A nanobody against Chloroflexota RecO: review of interface substitutions

A loop phenylalanine, with a proline beside it and another a few residues along, marked the site on the DNA repair protein RecO from Chloroflexota where this nanobody was modelled. All structures and binding effects described here were predicted by computation, and none was measured.

Target sequence: MSDPREYQTEAVVIKKTKLGEADSILTFFTPRLGKIQGFAKSLRKPKSKMAGHLELLTHSTVSFSRGRNLDTITGAQTIDAFIPLKNDLWLMSCGLYIIELVHQFTAEHQENYGLFQLMLETLTRLCQAENKELVLRYFELHLLESAGYRPQLRQCVACHKALEQTTNYFSPAAGGILCPDCNLNHPFSYPLSLNAQKVLRVLQNDDYSAADRVKIDAVLGREMENVIGGYLKYLLEKEVKSAAWLDTLREQRLQFKRNA

Starting nanobody: EVQLVESGGGLVQAGGSLRLSCAASGFTVSDSQMGWYRQAPGKQRVVVASISEVGTLGYANSVKGRFTISRDNAKNTVYLQMNSLKPEDTAVYYCARQQMYFIRPTISWGQGTQVTVSS

The predicted pose of the binder on its target:
């Protein structure tokens, strides 16, 4: 297989790790190369020409030179810096949350053009949307679908019957909603109001423009956040072998509550 | 240390009422999903009622309209008001705490309180 020694791609910087005095290892999410890493020499020096183009939450065109173990970043040019996110502590926290989820739910070098588009659209929506909660819940559901964890919201995951219009129960372990009878023996499920079920179905099945018309009060928003957040935490505990990530996600959730 | 202490059980005639209490310590009840479960002799423990962190209430079909779960955050206590009791409601009732936002999802149980409904 013949790989070019040098290559260029659009990328969003989703993680930065300091290396020594001035260098960094950066993790990118890309439209065609999946999640990739690159070494950035002297990035933290005052005269670095690349530093501003390689900040977290920055969409750039990035050039690489292929290495034996790790590719080297040879150039970067900003496409969109998402400045409104970076000028607001709350929005910055939301943006950091988005790219952390992308990092945790993706494998290296696995192409996922749809998730790349979703990530960019979500960062753009956060810059301009009045309803940030809707933006976050929409992203979370579509990320879950992209990662192969699309929850079943229309029929009971145990008995497969259509769900009645009543309070039902979300089971992270079953990956969807249980009817009250099938929930009797499930000690780890969330009651889910009828309104939350309806909104979650709209968010899961409609494009964002249709979903954006749904009215969500604060109580309903918190309900959906708790249920989706619980599912995300369940999946990350099953897939991630470190309790440190669970602490990070819990900390970010507490920050959202304090800053909201 | 997390503790859940149930009280309020007893013997009551069919059609009667009881109020169960679950006094919690070691955590704040409004920060967790709380629930009442019951276990009849020879049967599995099943959920009867639940209240989420954000106040969403859920009930088993067999108790809808008769039982009400509530919480008093000042007393750190969860209640189950049981009205129109039937002999099939006879069971040991357990208070439960579900933790989703802790290092590992867990459920904590109380010791249980007996409810007996005579015909």

Numbering runs sequentially along each chain and follows no antibody scheme. In the starting model, the binder's CDR3 lay against target Pro187, Phe188 and Tyr190, while CDR2 covered Pro191 and reached the helix bearing Arg222, Glu223 and Asn226. The framework also took part, with backbone hydrogen bonds from binder Val47 to target Leu184 and from binder Tyr59 to target Tyr169. Each variant was compared with the working design, meaning the best sequence up to that point.

Variant 1. Changing binder Ile103 to Ser in CDR3 produced a large increase in predicted affinity. Isoleucine had only grazed target Glu237, whereas serine formed a backbone hydrogen bond with it. The smaller, polar side chain may have let the loop settle closer to this acidic residue. Ser103 entered the working design.

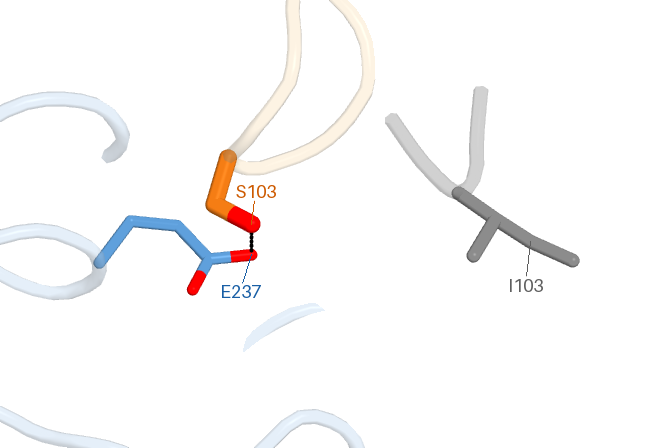
Binder Ile103 to Ser beside target Glu237, with the old binder laid onto the new pose, the old side chain gray, the new one orange and the target blue. Here and below, any dashes link polar atoms that lie close in one sampled model; some don't hold up in repeat predictions, and the text doesn't count them.

Variant 2. The neighbouring CDR3 substitution, Phe102 to Gly, increased predicted affinity. Neither residue made more than marginal contact with target Glu237, but binder Tyr101 gained a hydrogen bond to target Asn226. Trading a largely unused ring for a flexible glycine plausibly helped the loop fit. Gly102 was carried forward.

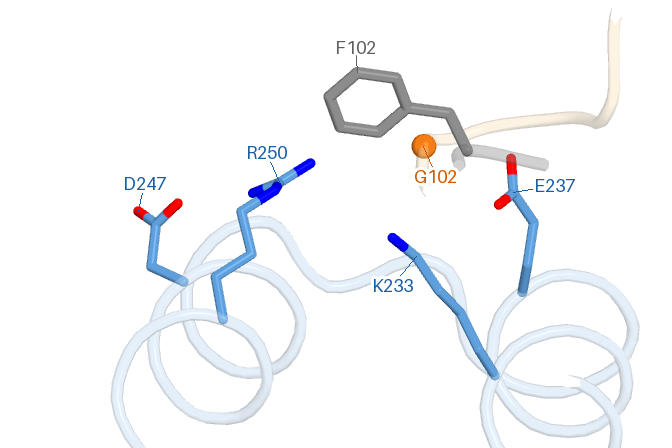
Binder Phe102 to Gly, shown with target Lys233, Glu237, Asp247 and Arg250.

Variant 3. With Val54 to Ala in CDR2, predicted affinity decreased sharply. Alanine still rested against target Arg222 and Glu223, but with two fewer methyl groups it probably covered their aliphatic stems less well. The hydrogen bond from binder Tyr101 to target Asn226 also disappeared, although that need not have caused the decrease. Valine stayed.

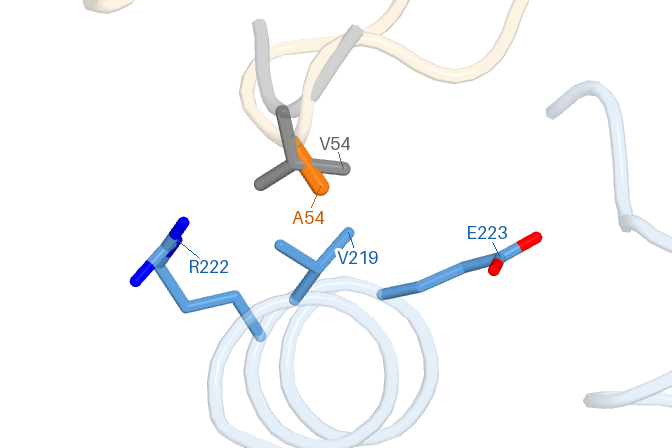
Binder Val54 to Ala, shown with target Val219, Arg222 and Glu223.

Variant 4. Arg104 to Phe in CDR3 decreased predicted affinity. Both side chains merely brushed target Glu237, so the contacts did not explain the result. Losing a positive charge near that glutamate was one possible cause, and arginine was retained.

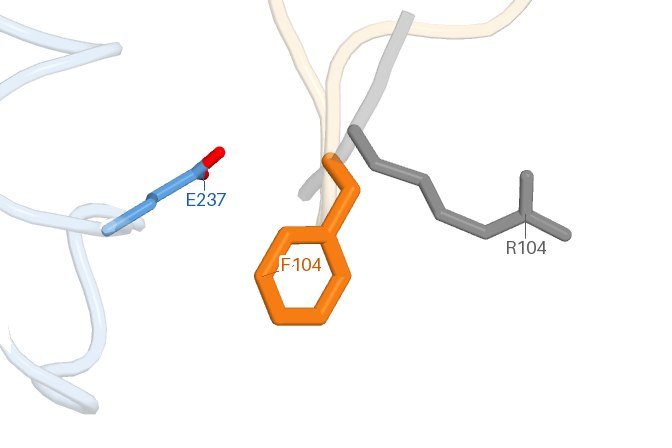
Binder Arg104 to Phe beside target Glu237.

Variant 5. Ser52 to Phe in CDR2 brought a large decrease in predicted affinity. Serine had sat against target Pro191, and with phenylalanine the binder could no longer be placed reliably. The likely reading was that the space beside the proline could not hold a ring. The substitution was dropped.

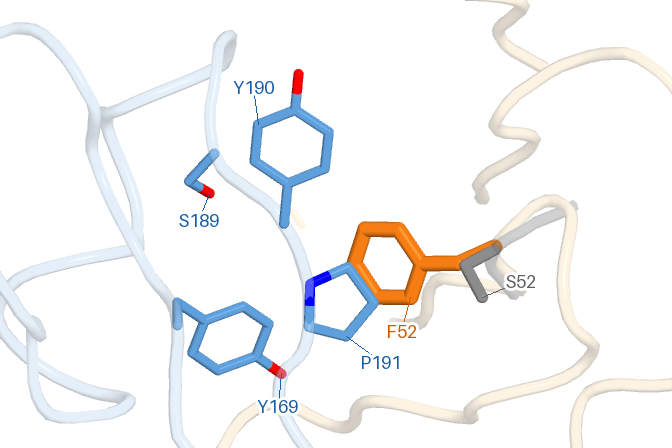
Binder Ser52 to Phe, laid onto the earlier design's pose, with target Tyr169, Ser189, Tyr190 and Pro191.

Variant 6. Tyr59 to Ile in CDR2 left predicted affinity essentially unchanged. Isoleucine kept the backbone hydrogen bond to target Tyr169, and a contact made through the main chain can often survive a change of side chain. The working design kept tyrosine.

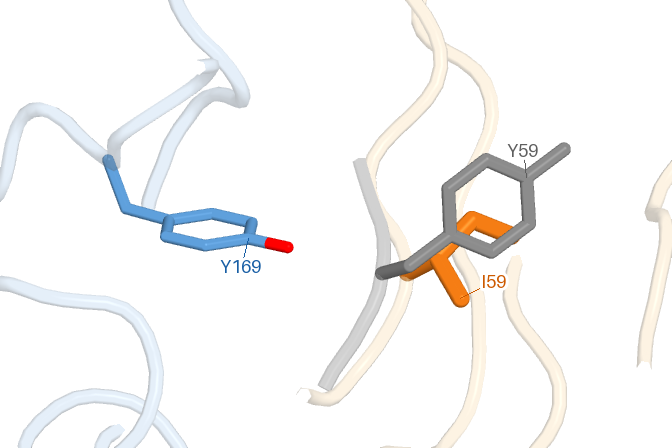
Binder Tyr59 to Ile beside target Tyr169.

Variant 7. After Ser52 to Gly in CDR2, predicted affinity held steady. Contact with target Pro191 became slight, and binder Tyr101 lost its hydrogen bond to target Asn226. Meanwhile binder Glu53 gained a hydrogen bond to Asn226 and binder Val54 reached target Val219, which may have offset those losses. Serine remained in place.

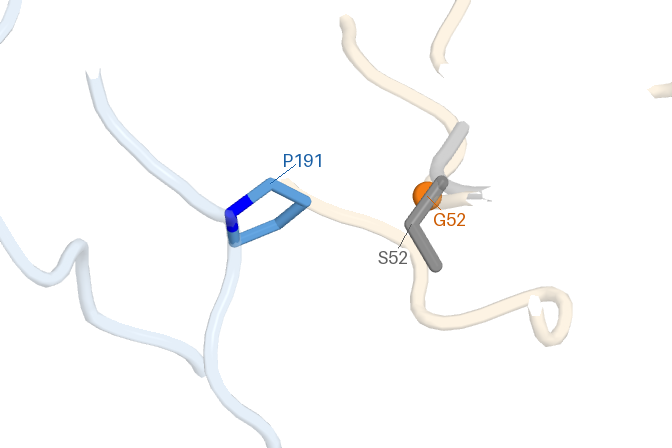
Binder Ser52 to Gly beside target Pro191.

Variant 8. Met100 to Leu in CDR3 made no appreciable difference to predicted affinity. Leucine lay against target Phe188 and Tyr190 just as methionine had, suggesting that either hydrophobic side chain suited this aromatic patch. Methionine was kept.

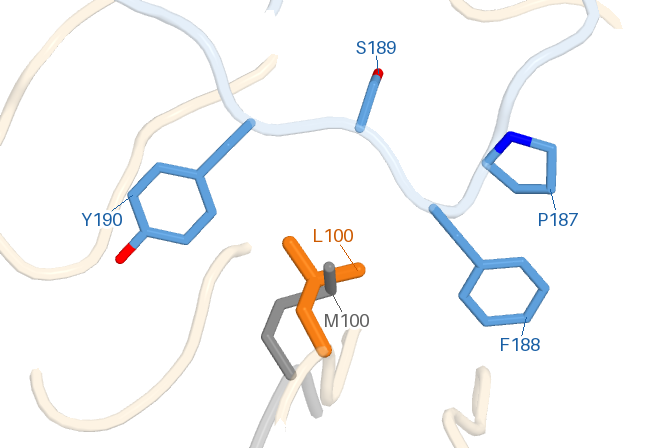
Binder Met100 to Leu, shown with target Pro187, Phe188, Ser189 and Tyr190.

Variant 9. Ser52 to Tyr in CDR2 greatly decreased predicted affinity. Serine had fitted against target Pro191, but the tyrosine variant gave no dependable model of the complex and was set aside. Tyrosine has a hydroxyl like serine yet fared like phenylalanine, which pointed to bulk as the problem.

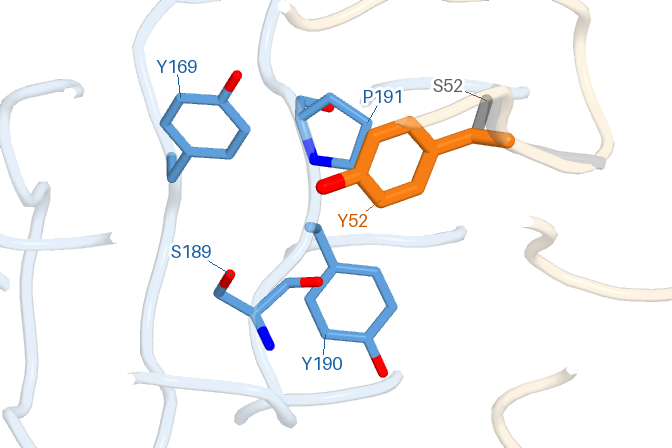
Binder Ser52 to Tyr, laid onto the earlier design's pose, with target Tyr169, Ser189, Tyr190 and Pro191.

Variant 10. On changing Gln98 to Phe in CDR3, predicted affinity decreased steeply. Glutamine had hydrogen-bonded to the backbone of target Pro187 and Ser189, which a phenylalanine side chain cannot do. The variant's placement was too uncertain to separate the loss of those bonds from crowding by the ring. Glutamine was retained.

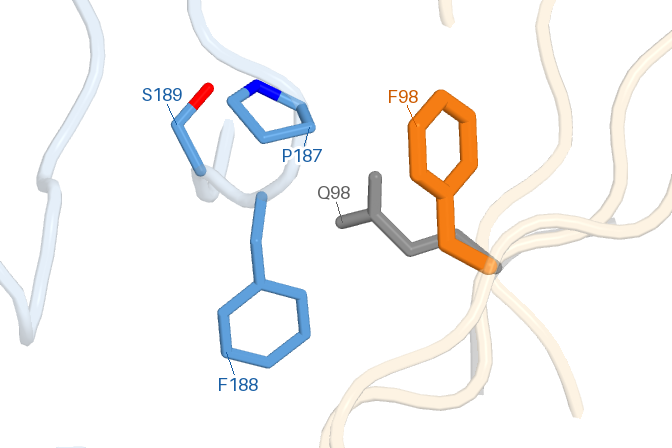
Binder Gln98 to Phe, shown with target Pro187, Phe188 and Ser189.

Variant 11. Thr56 to Leu in CDR2 caused a large decrease in predicted affinity. Threonine had nestled against target Pro191, Leu192, Ser193 and Glu223, with a hydrogen bond to the glutamate. Leucine kept the first three contacts but lost Glu223, as did binder Val54. Its longer, differently branched side chain may have pushed CDR2 away from the target helix. Threonine stayed.

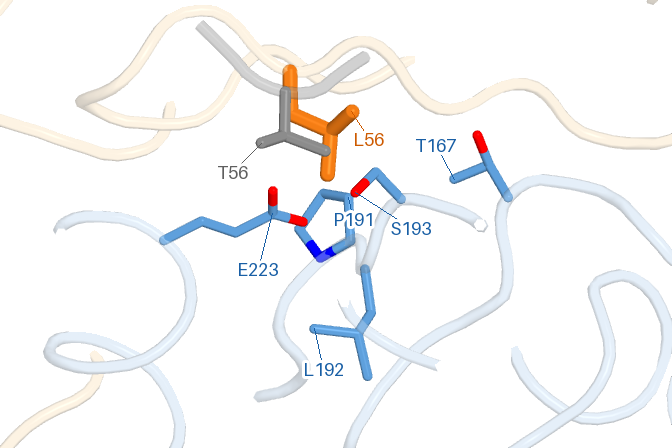
Binder Thr56 to Leu, shown with target Thr167, Pro191, Leu192, Ser193 and Glu223.

Variant 12. With Met100 to Phe in CDR3, predicted affinity was about the same. The ring maintained contact with target Phe188 and Tyr190 and added Ser189, while binder Tyr101 lost its hydrogen bond to target Asn226. The position appeared to accept a larger hydrophobic group without net benefit, and the substitution was not adopted.

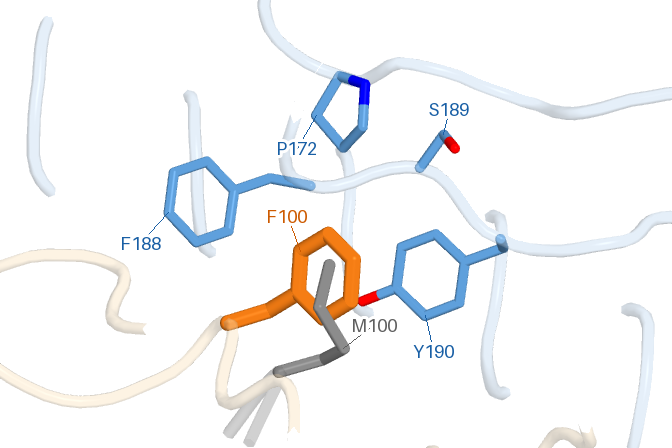
Binder Met100 to Phe, shown with target Pro172, Phe188, Ser189 and Tyr190.

Variant 13. Leu57 to Lys in CDR2 had little effect on predicted affinity. Both residues only skimmed target Thr167 and Pro191, so the new charge could probably remain in solvent. The bond between binder Tyr101 and target Asn226 was again lost without evident cost. Leucine was kept.

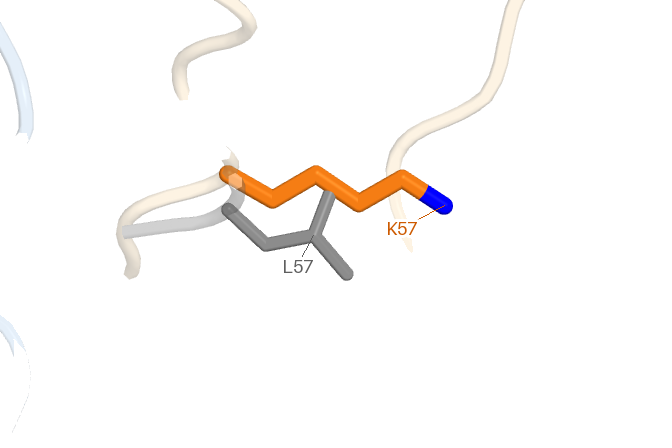
Binder Leu57 to Lys, with no target residue near enough to be drawn.

Variant 14. Tyr101 to Ser in CDR3 increased predicted affinity. Tyrosine had hydrogen-bonded to target Asn226 and leaned on Arg253, whereas serine made only a glancing contact with Glu237. Elsewhere in the loop, binder Met100 exchanged target Tyr190 for Tyr234, binder Ser103 also gained Tyr234, and binder Pro105 shifted from target Phe188 to Pro187. The benefit therefore seemed to come from the loop resettling once the ring was gone. Ser101 joined the working design.

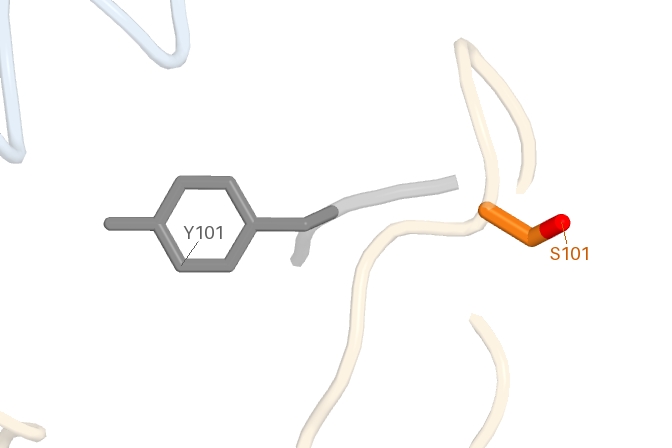
Binder Tyr101 to Ser, with the old binder laid onto the new pose and no target residue near enough to be drawn.

Variant 15. Glu53 to Thr in CDR2 left predicted affinity much as it was. Each residue had only a faint contact with target Asn226, suggesting that the negative charge contributed little here. Glutamate remained.

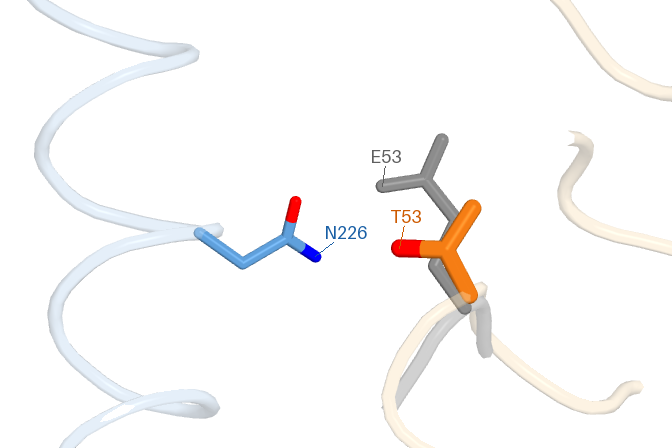
Binder Glu53 to Thr beside target Asn226.

Variant 16. Following Thr56 to Val in CDR2, predicted affinity was effectively unchanged. Valine gave up the hydrogen bond to target Glu223 but still fitted against Pro191, Leu192, Ser193 and Glu223. Because valine shares threonine's compact, beta-branched shape, the earlier decrease with leucine more likely reflected poor fit than the missing bond. Threonine was retained.

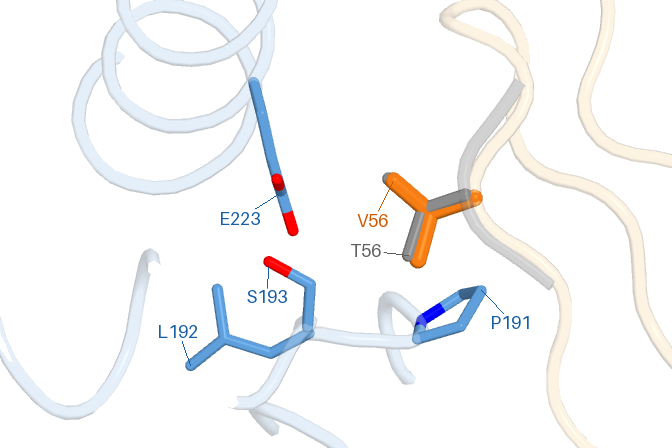
Binder Thr56 to Val, shown with target Pro191, Leu192, Ser193 and Glu223.

Variant 17. Ser101 to Asn in CDR3 produced no clear change in predicted affinity. Serine had scarcely reached target Glu237, and asparagine made no persistent contact with the target. Either modest polar residue seemed compatible with the loop, and serine stayed.

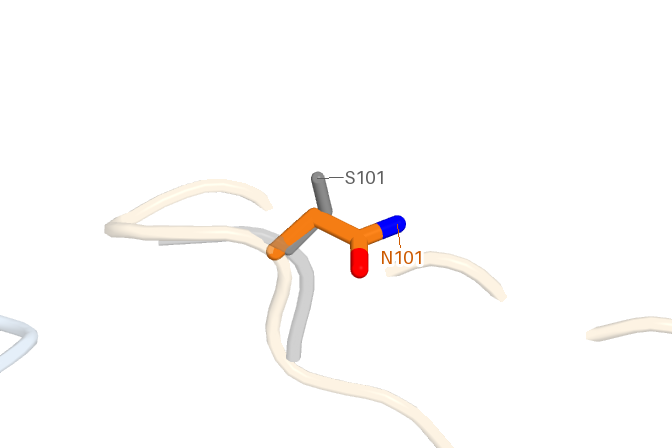
Binder Ser101 to Asn, with no target residue near enough to be drawn.

The best design overall was variant 14, which combined Ile103 to Ser, Phe102 to Gly and Tyr101 to Ser. Its predicted affinity showed a large increase over the start, and its interface was modelled with confidence.

Final nanobody: EVQLVESGGGLVQAGGSLRLSCAASGFTVSDSQMGWYRQAPGKQRVVVASISEVGTLGYANSVKGRFTISRDNAKNTVYLQMNSLKPEDTAVYYCARQQMSGSRPTISWGQGTQVTVSS

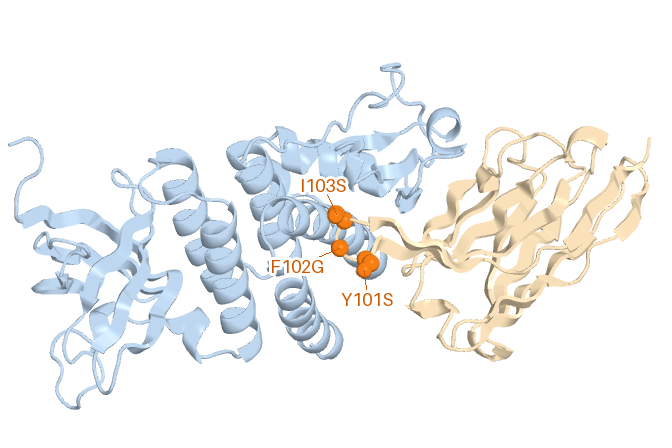
The whole final complex, with the target pale blue, the binder pale orange and the side chains that differ from the start as orange spheres.

In CDR3, the predictions favored a hydrophobic residue followed by a run of small ones. Binder Met100 finished against target Phe188 and Tyr234, and leucine and phenylalanine had served about equally well there while Tyr101 was still present. Serine or asparagine at 101, glycine at 102 and serine at 103 were preferred to the bulky originals, with Ser103 meeting target Tyr234, Glu237 and Lys238. Binder Gln98, finally resting on target Phe188, and binder Arg104 were both favored over phenylalanine.

The binder's framework residues Gln44, Val46, Val47, Asn61 and Lys64, along with Gln33 in CDR1, contacted the target in both the starting and final models, but their preferences went untested. Binder positions 53, 57 and 59 each tolerated the one substitution tried.

At the core of the CDR2 contact, the predictions favored a close match in size: serine or glycine at 52 beside target Pro191, valine at 54 against target Arg222 and Glu223, and threonine or valine at 56 between Pro191 and Glu223. The changes they argued against most strongly were an aromatic ring at binder position 52 or 98, alanine at 54 and leucine at 56.